# Substitutions in a nanobody against Magnetospira AcpP

The target is the putative acyl carrier protein AcpP from Magnetospira sp.

Target sequence: MSQETMETEVRHLLAAIIDTDAAALTPEAAINSFPGWDSFAHMNIMMMLNETFQVPIDETTIIRCTSLSGILEMLKT

Starting nanobody, numbered sequentially along the chain: QVQLQESGGGLVQPGGSLRLSCAASGDFSDGDTVGWYRQAPGHQRELVAVKLPLGFIKYTESVKGRFTISRDNARKMVYLQMNSLKPEDTAVYYCNARRLIIGKRFFRAYDYWGQGTQVTVSS

Computed backbone of the complex, before any changes:
């Protein structure tokens, strides 16, 4: 399924930025609570979402994409 | 460095089909994202289709159900099957490969482009 493949791609890319195993990223993984997901990592995550999935970078998307579940919800549109 | 060469463009009637091919050479990698973009005169280059390394595919809305991107890693080929062509699809079509080198302290994106192939759909 395209949705499952999207989730796999997102986990892989997040894992590379945060420097963790993709399997460690639960839906609740989030900025400032998941190890390595700090403000610097979050800006790279937003740039990745923009480059890979064409997510615009603005005040709304930066706040909505602060967890794995938030990112996946944003990408469903 | 990656080199991309498109082929398969041409003149076709509305409702017709074309298959575009893109031959990659150089250090083209299975880990690169591949895509097709198009540019009509007086317009910006726009995304048509993109295929991510793990298999996720996204199409621009106007081509969904009509176009199919595919990839043959063994032959280093990328394809765009275009069915039910419309005059609005007339454009130069470009093959793209994108490489992301990302981590905690770095973010680099590299794009490689072919020279384009003309697709003209006219009655």
């Amino acid at each position: 399924m395209s949705q499952e493949t999207m989730e796999t791609e997102v986990r892989h890319l997040l894992a590379a930025i945060i420097d963790t195993d993709a399997a460690a990223l639960t839906p609740e993984a989030a900025i400032n609570s998941f190890p390595g997901w700090d403000s610097f990592a979050h800006m790279n995550i937003m740039m990745m979402l923009n480059e890979t999935f064409q997510v615009p970078i603005d005040e709304t998307t930066i706040i909505r994409c602060t967890s794995l579940s938030g990112i996946l919800e944003m990408l469903k549109t | 460095q990656v080199q991309l060469q498109e082929s398969g463009g041409g003149l076709v009637q509305p409702g017709g089909s074309l298959r575009l091919s893109c031959a990659a050479s150089g250090d083209f990698s299975d880990g690169d994202t591949v895509g097709w973009y198009r540019q009509a005169p007086g317009h910006q280059r726009e995304l048509v289709a993109v295929k991510l390394p793990l298999g996720f595919i996204k199409y621009t809305e106007s081509v969904k159900g009509r176009f199919t991107i595919s990839r043959d890693n063994a032959r280093k080929m990328v394809y765009l099957q275009m069915n039910s062509l419309k005059p609005e699809d007339t454009a130069v079509y470009y093959c793209n490969a994108r490489r992301l080198i990302i981590g905690k302290r770095f973010f680099r994106a590299y794009d490689y482009w072919g020279q384009g192939t003309q697709v003209t759909v006219s009655s």

All structures and binding effects are computed rather than measured, and may be in error.

## P53→N + F56→I + G103→H

Predicted affinity for the P53→N + F56→I + G103→H variant falls sharply from that of the starting design, which remains the current lead. In the lead, binder F56 in CDR2 lies against target T5, M6, E9 and F53, and binder P53 grazes target E9. The backbone of binder G103 in CDR3 hydrogen-bonds to target N44. The variant has no reliable bound model. Lost aromatic packing or altered loop shapes, after replacing a proline and a glycine, could be responsible.

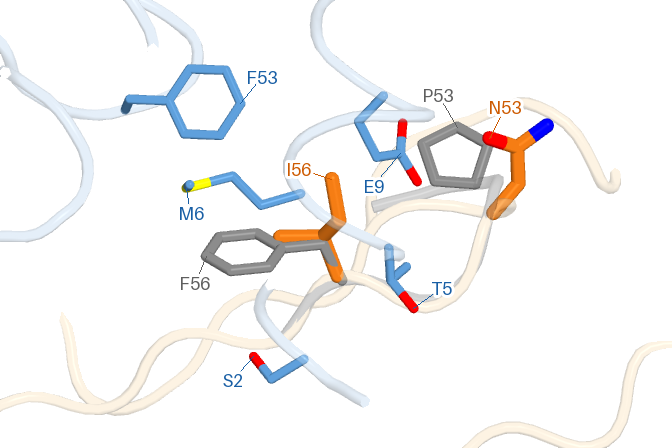
Binder F56→I + P53→N, laid onto the lead's pose near target T5, M6, E9 and F53, with old side chains gray, new ones orange and target residues blue. Throughout, dashed lines are the polar contacts of just the one model drawn; some don't hold up in repeat predictions, and the text doesn't count them.

## L100→F + F106→Y + F107→D

L100→F + F106→Y + F107→D counts as a heavy loss for predicted binding. Of these CDR3 residues, L100 and F106 only brush the target in the lead, whereas F107 rests on target N44, M47, M48 and E51. The variant cannot be placed with confidence. Aspartate at binder position 107 would put a negative charge beside two methionines and a glutamate, a plausible cause, though one not separated from the other substitutions.

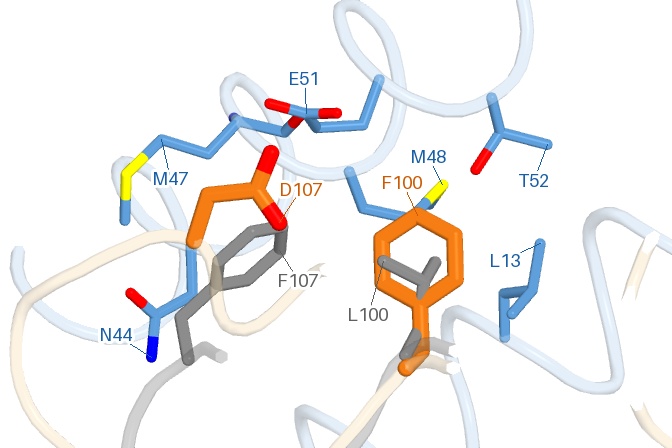
Binder F107→D + L100→F, overlaid on the lead's pose, with target L13, N44, M47, M48, E51 and T52.

## L52→S + R98→Y + G103→S

When L52→S + R98→Y + G103→S is applied, binding is expected to weaken greatly. In the lead, binder L52 sits against target E9, T52 and F53, while binder R98 forms a salt bridge with target E51 and a hydrogen bond to its backbone. No dependable pose emerges for the variant. Serine offers little nonpolar surface and tyrosine carries no positive charge, so both interactions may suffer, alongside any effect of replacing G103.

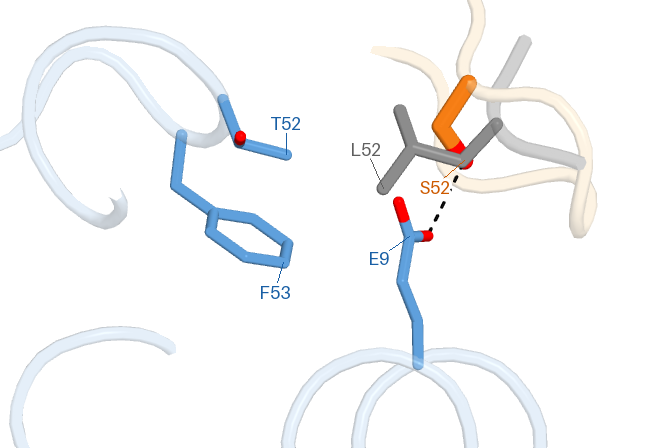
Binder L52→S beside target E9, T52 and F53.

## L54→N

Predicted affinity for the L54→N variant drops steeply. Binder L54 in CDR2 lies along target T8, E9 and H12, and its backbone hydrogen-bonds to E9. With asparagine, the binding geometry becomes uncertain. Because asparagine could in principle make the same backbone bond, the result suggests that leucine's nonpolar side chain helps seat the loop on this target helix.

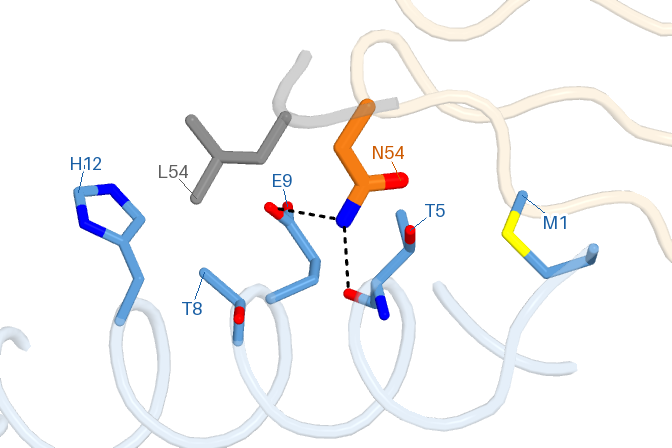
Binder L54→N with target T5, T8, E9 and H12.

## I57→Q + G103→E + K104→I

I57→Q + G103→E + K104→I is a major setback for modelled binding. Binder I57 has no stable target contact in the lead. Binder G103 bonds through its backbone to target N44, and binder K104 makes a backbone-to-backbone hydrogen bond with target I17 while touching I18. The variant yields no trustworthy complex. Changing these adjacent CDR3 residues may distort the backbone that makes both bonds, but the individual effects are unresolved.

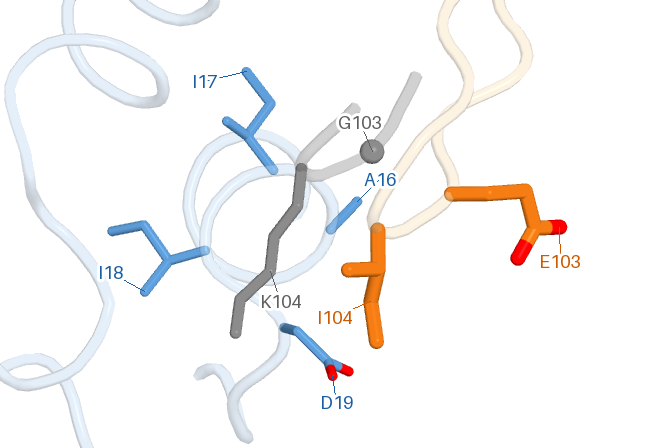
Binder K104→I + G103→E, superimposed on the lead's pose, near target A16, I17, I18 and D19.

## L52→F

With L52→F, the hold on the target is predicted to weaken. Phenylalanine meets the same target residues as leucine, namely E9, T52 and F53, but the hydrogen bond from binder K58 to target Q54 disappears. The larger ring gains no new partner and may crowd this part of CDR2 enough to displace a nearby contact.

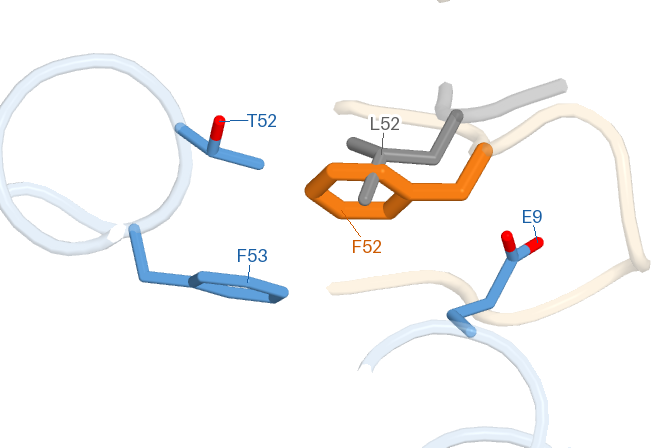
Binder L52→F against target E9, T52 and F53.

## R105→T

Predicted affinity for the R105→T variant stays about the same, and the substitution is not kept. Arginine and threonine at this CDR3 position both make only glancing contact with target N44. Binder K104 loses its packing against target I18, at little apparent cost. The arginine side chain seems to contribute little in this pose.

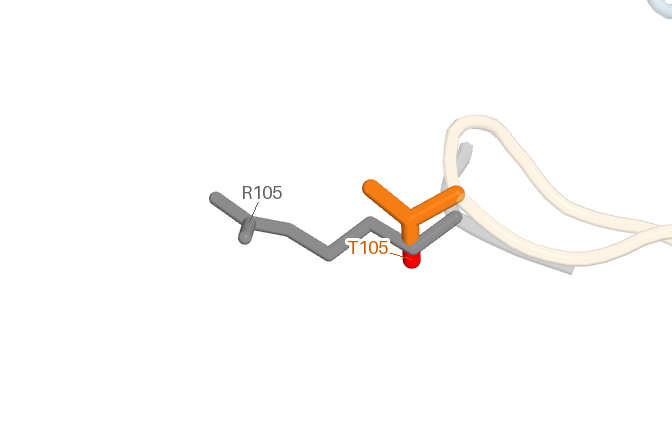
Binder R105→T, with no target residue near enough to be drawn.

## L100→Y + R105→Y + F107→V

L100→Y + R105→Y + F107→V rates as a large loss in computed binding. Binder L100 and R105 are marginal contacts in the lead, while F107 covers target N44, M47, M48 and E51. The variant's placement is too uncertain to assign contacts. Valine is hydrophobic but may be too short to cover the two methionines, and the bulky new tyrosines could also disturb CDR3.

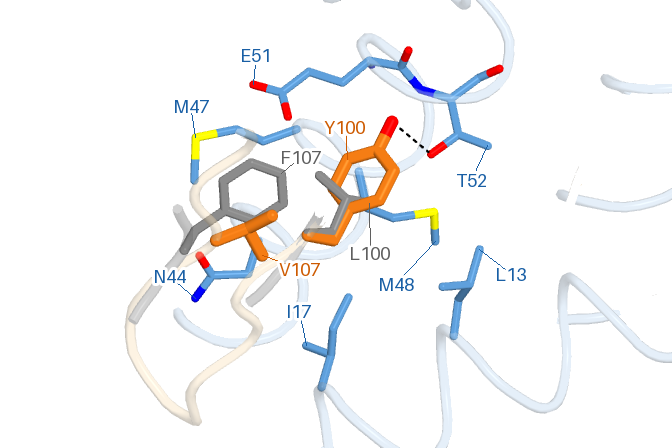
Binder F107→V + L100→Y near target L13, N44, M47, M48, E51 and T52.

## T33→F + R98→K + F106→Y

When T33→F + R98→K + F106→Y is applied, binding is expected to strengthen, and this variant becomes the current lead. Binder T33 in CDR1 has no consistent contact, whereas F33 reaches target T52. Binder K98 keeps the salt bridge to target E51 and packs against that residue, giving up arginine's hydrogen bond to its backbone. Binder Y106 makes a backbone hydrogen bond to target N44, which F106 only skims. Added packing and hydrogen bonding with the charge pair intact could explain the gain, although no single substitution can be credited.

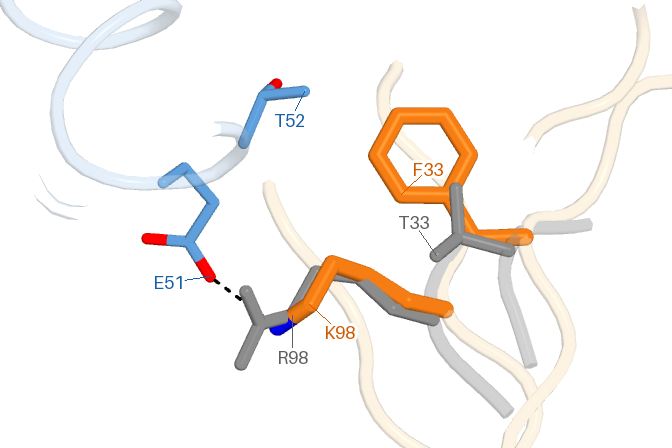
Binder R98→K + T33→F beside target E51 and T52.

## F33→Y

Predicted affinity for the F33→Y variant goes up. The binder's ring still rests on target T52 and now also hydrogen-bonds to it. Threonine has both a methyl and a hydroxyl group, so tyrosine plausibly complements both sides of its character. The current lead now carries Y33, K98 and Y106.

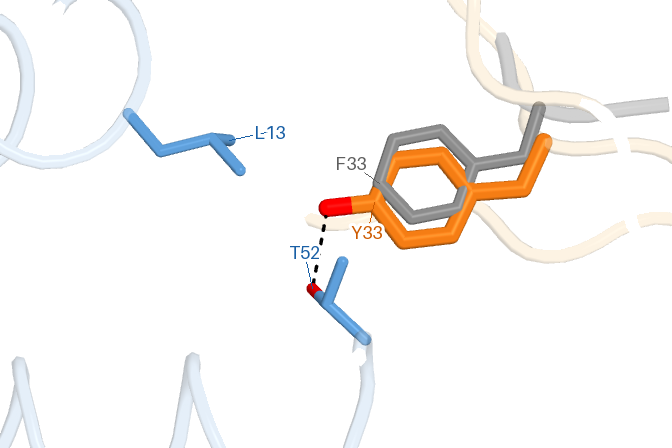
Binder F33→Y with target L13 and T52.

## F56→G + K98→R + K104→R

F56→G + K98→R + K104→R falls far behind the current lead in predicted binding. In the lead, binder F56 contacts target M1, T5, M6, E9 and F53, and binder K98 pairs with target E51. Binder K104 touches target G36 and makes backbone hydrogen bonds to target I17 and N44. No convincing pose is found for the variant. Both arginines preserve charge, making F56→G the likelier cause, since it removes a side chain and may loosen CDR2.

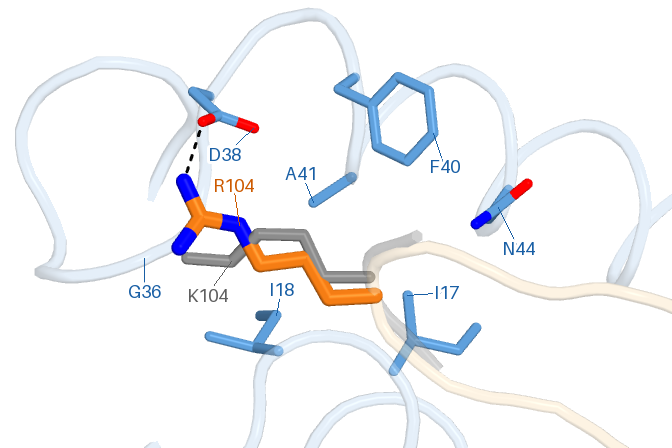
Binder K104→R among target I17, G36, D38 and N44.

## K104→R

With K104→R alone, binding is expected to persist essentially unchanged, and the lead keeps K104. Arginine retains the contacts with target I17, G36 and N44 and adds a salt bridge to target D38, but binder Y106 loses its backbone hydrogen bond to N44. These changes may offset each other. The result also suggests that K104→R does not by itself explain the preceding variant's loss.

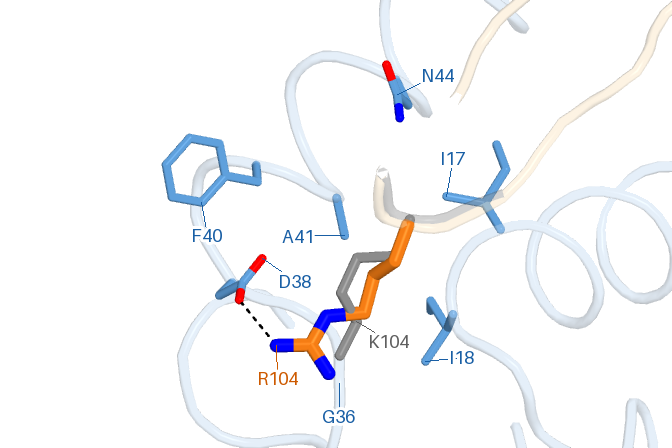
Binder K104→R near target I17, G36, D38, F40 and N44.

## L54→I + F56→E + F107→N

Predicted affinity for the L54→I + F56→E + F107→N variant is far lower. In the lead, binder L54 and F56 pack around target E9, and binder F107 lies over target M47 and M48. The variant has no well-defined bound arrangement. Glutamate at position 56 could repel target E9, asparagine is a poor match for methionines, and isoleucine reshapes a side chain already seen to be sensitive. Any of these may contribute.

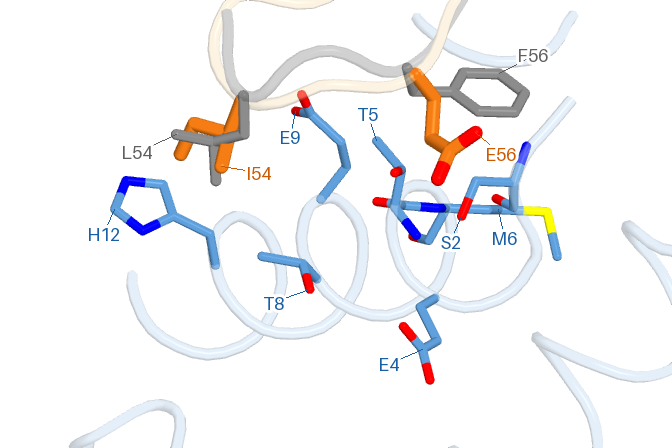
Binder L54→I + F56→E, placed on the lead's pose, with target T5, M6, T8, E9 and H12.

## Y33→F + L52→G + F56→A

Y33→F + L52→G + F56→A is a predicted win for binding and becomes the current lead. Binder F33 gives up the hydrogen bond to target T52 but now packs against target E9, L13, T52 and F53. That surface includes the residues previously covered by binder L52, whose replacement, G52, only grazes E9. Binder A56 no longer reaches target M1 or T5, but still contacts M6, E9 and F53 and adds a backbone hydrogen bond to E9.

The surrounding interface also shifts. Binder framework residues Y37 and L47 engage target Q54, by a hydrogen bond and by packing respectively, and binder V50 meets target F53. Binder K58 and G103 lose their hydrogen bonds to target Q54 and N44, and binder L100 no longer packs against target E51.

One interpretation is that smaller CDR2 side chains make room for the ring at position 33 and let the target settle nearer the framework. Since tyrosine is preferred to phenylalanine while L52 and F56 are present, the benefit appears to depend on the combination.

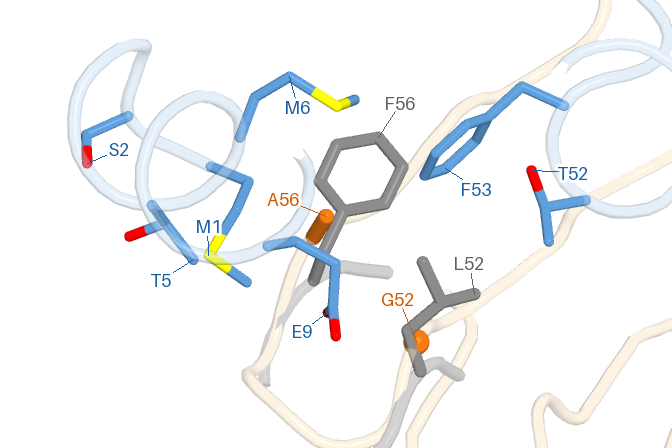
Binder F56→A + L52→G with target T5, M6, E9, T52 and F53.

## I57→W

When I57→W is applied, binding is predicted to weaken. Binder I57 lightly touches target M1 and M6, whereas W57 packs against M1. The contacts do not explain the decline, although packing on a probably mobile chain end may offer little benefit.

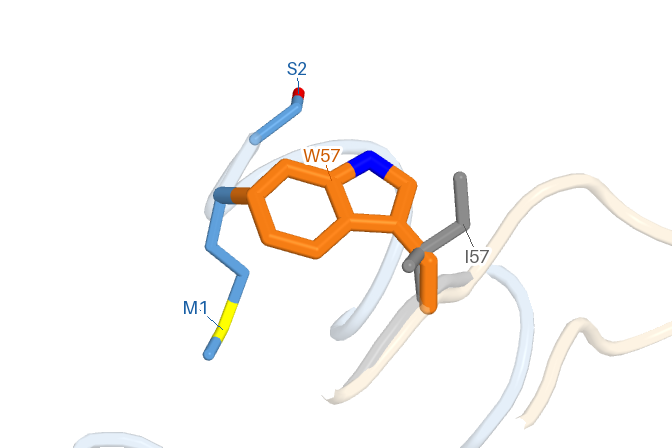
Binder I57→W beside target M1 and S2.

## G55→M + I57→Y + F107→L

Predicted affinity for the G55→M + I57→Y + F107→L variant goes down by a wide margin. Binder M55 keeps glycine's backbone hydrogen bond to target E9, and binder Y57 rests on target M1, which I57 only brushes. Binder L107 retains target N44 and M48 and gains I17, but loses the ring's contacts with M47 and E51. Reduced coverage of that helix may matter, as may strain from replacing glycine or, again, an aromatic residue at position 57.

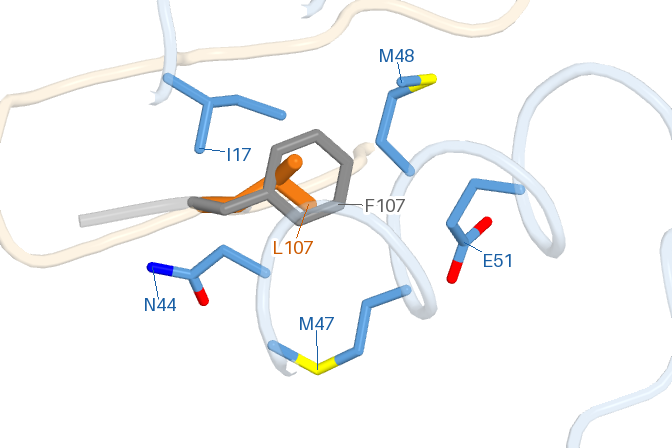
Binder F107→L with target I17, N44, M47, M48 and E51.

## K98→E + Y106→G + F107→I

K98→E + Y106→G + F107→I amounts to a severe loss in modelled binding. In the lead, binder K98 forms a salt bridge with target E51, binder Y106 has only slight contact with target N44, and binder F107 spans target N44, M47, M48 and E51. The variant cannot be positioned reliably. Charge reversal beside E51 is probably unfavorable, but its effect cannot be separated from the removal of two aromatic side chains from CDR3.

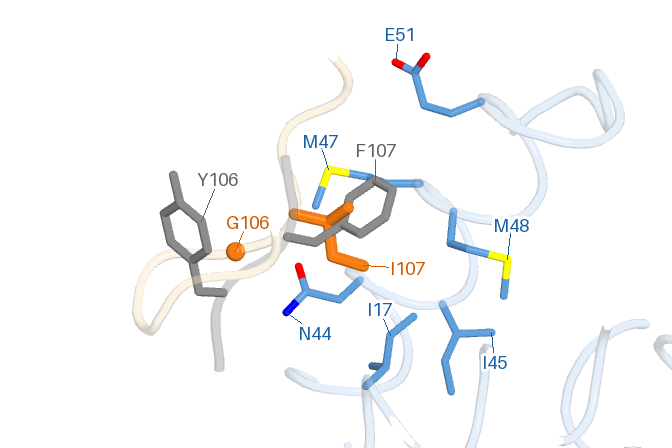
Binder F107→I + Y106→G, laid over the lead's pose, near target I17, N44, M47, M48 and E51.

## T33→F + L52→G + F56→A + R98→K + F106→Y

The best design overall carries these five substitutions. Its predicted binding is far better than that of the starting nanobody, and its interface is modelled with confidence.

Final sequence: QVQLQESGGGLVQPGGSLRLSCAASGDFSDGDFVGWYRQAPGHQRELVAVKGPLGAIKYTESVKGRFTISRDNARKMVYLQMNSLKPEDTAVYYCNAKRLIIGKRYFRAYDYWGQGTQVTVSS

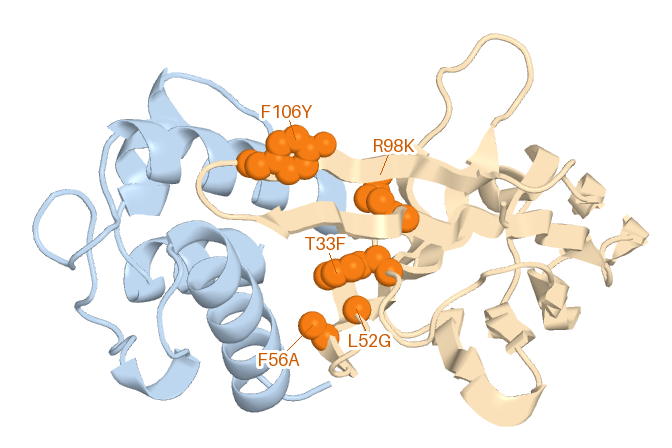
The whole final complex, with the target pale blue, the binder pale orange and side chains that differ from the start as orange spheres.

The predictions favor a binder that covers the patch formed by target E9, L13, T52 and F53 with an aromatic ring at position 33, best as phenylalanine combined with small residues at 52 and 56. Binder residues 54 to 56 hold target E9 through backbone hydrogen bonds, with leucine favored over asparagine at 54, next to target H12. Binder V50 and K58 add packing on target F53, and framework Y37 and L47 extend the interface to target Q54.

In CDR3, the favored designs keep a positive side chain at 98 opposite target E51, the nonpolar I102 against target A16 and I17, and phenylalanine at 107 over target M47 and M48. Every variant replacing F107 is predicted to bind far worse, although each also carries other substitutions. Binder R105 meets target D38 and F40 in the final model, but R105→T and K104→R are each about neutral in earlier leads.

The predictions argue against added bulk at binder position 52, asparagine at 54 and tryptophan at 57. More tentatively, because the evidence comes from combined substitutions, they disfavor acidic residues facing target E9 or E51 and the replacement of binder G103.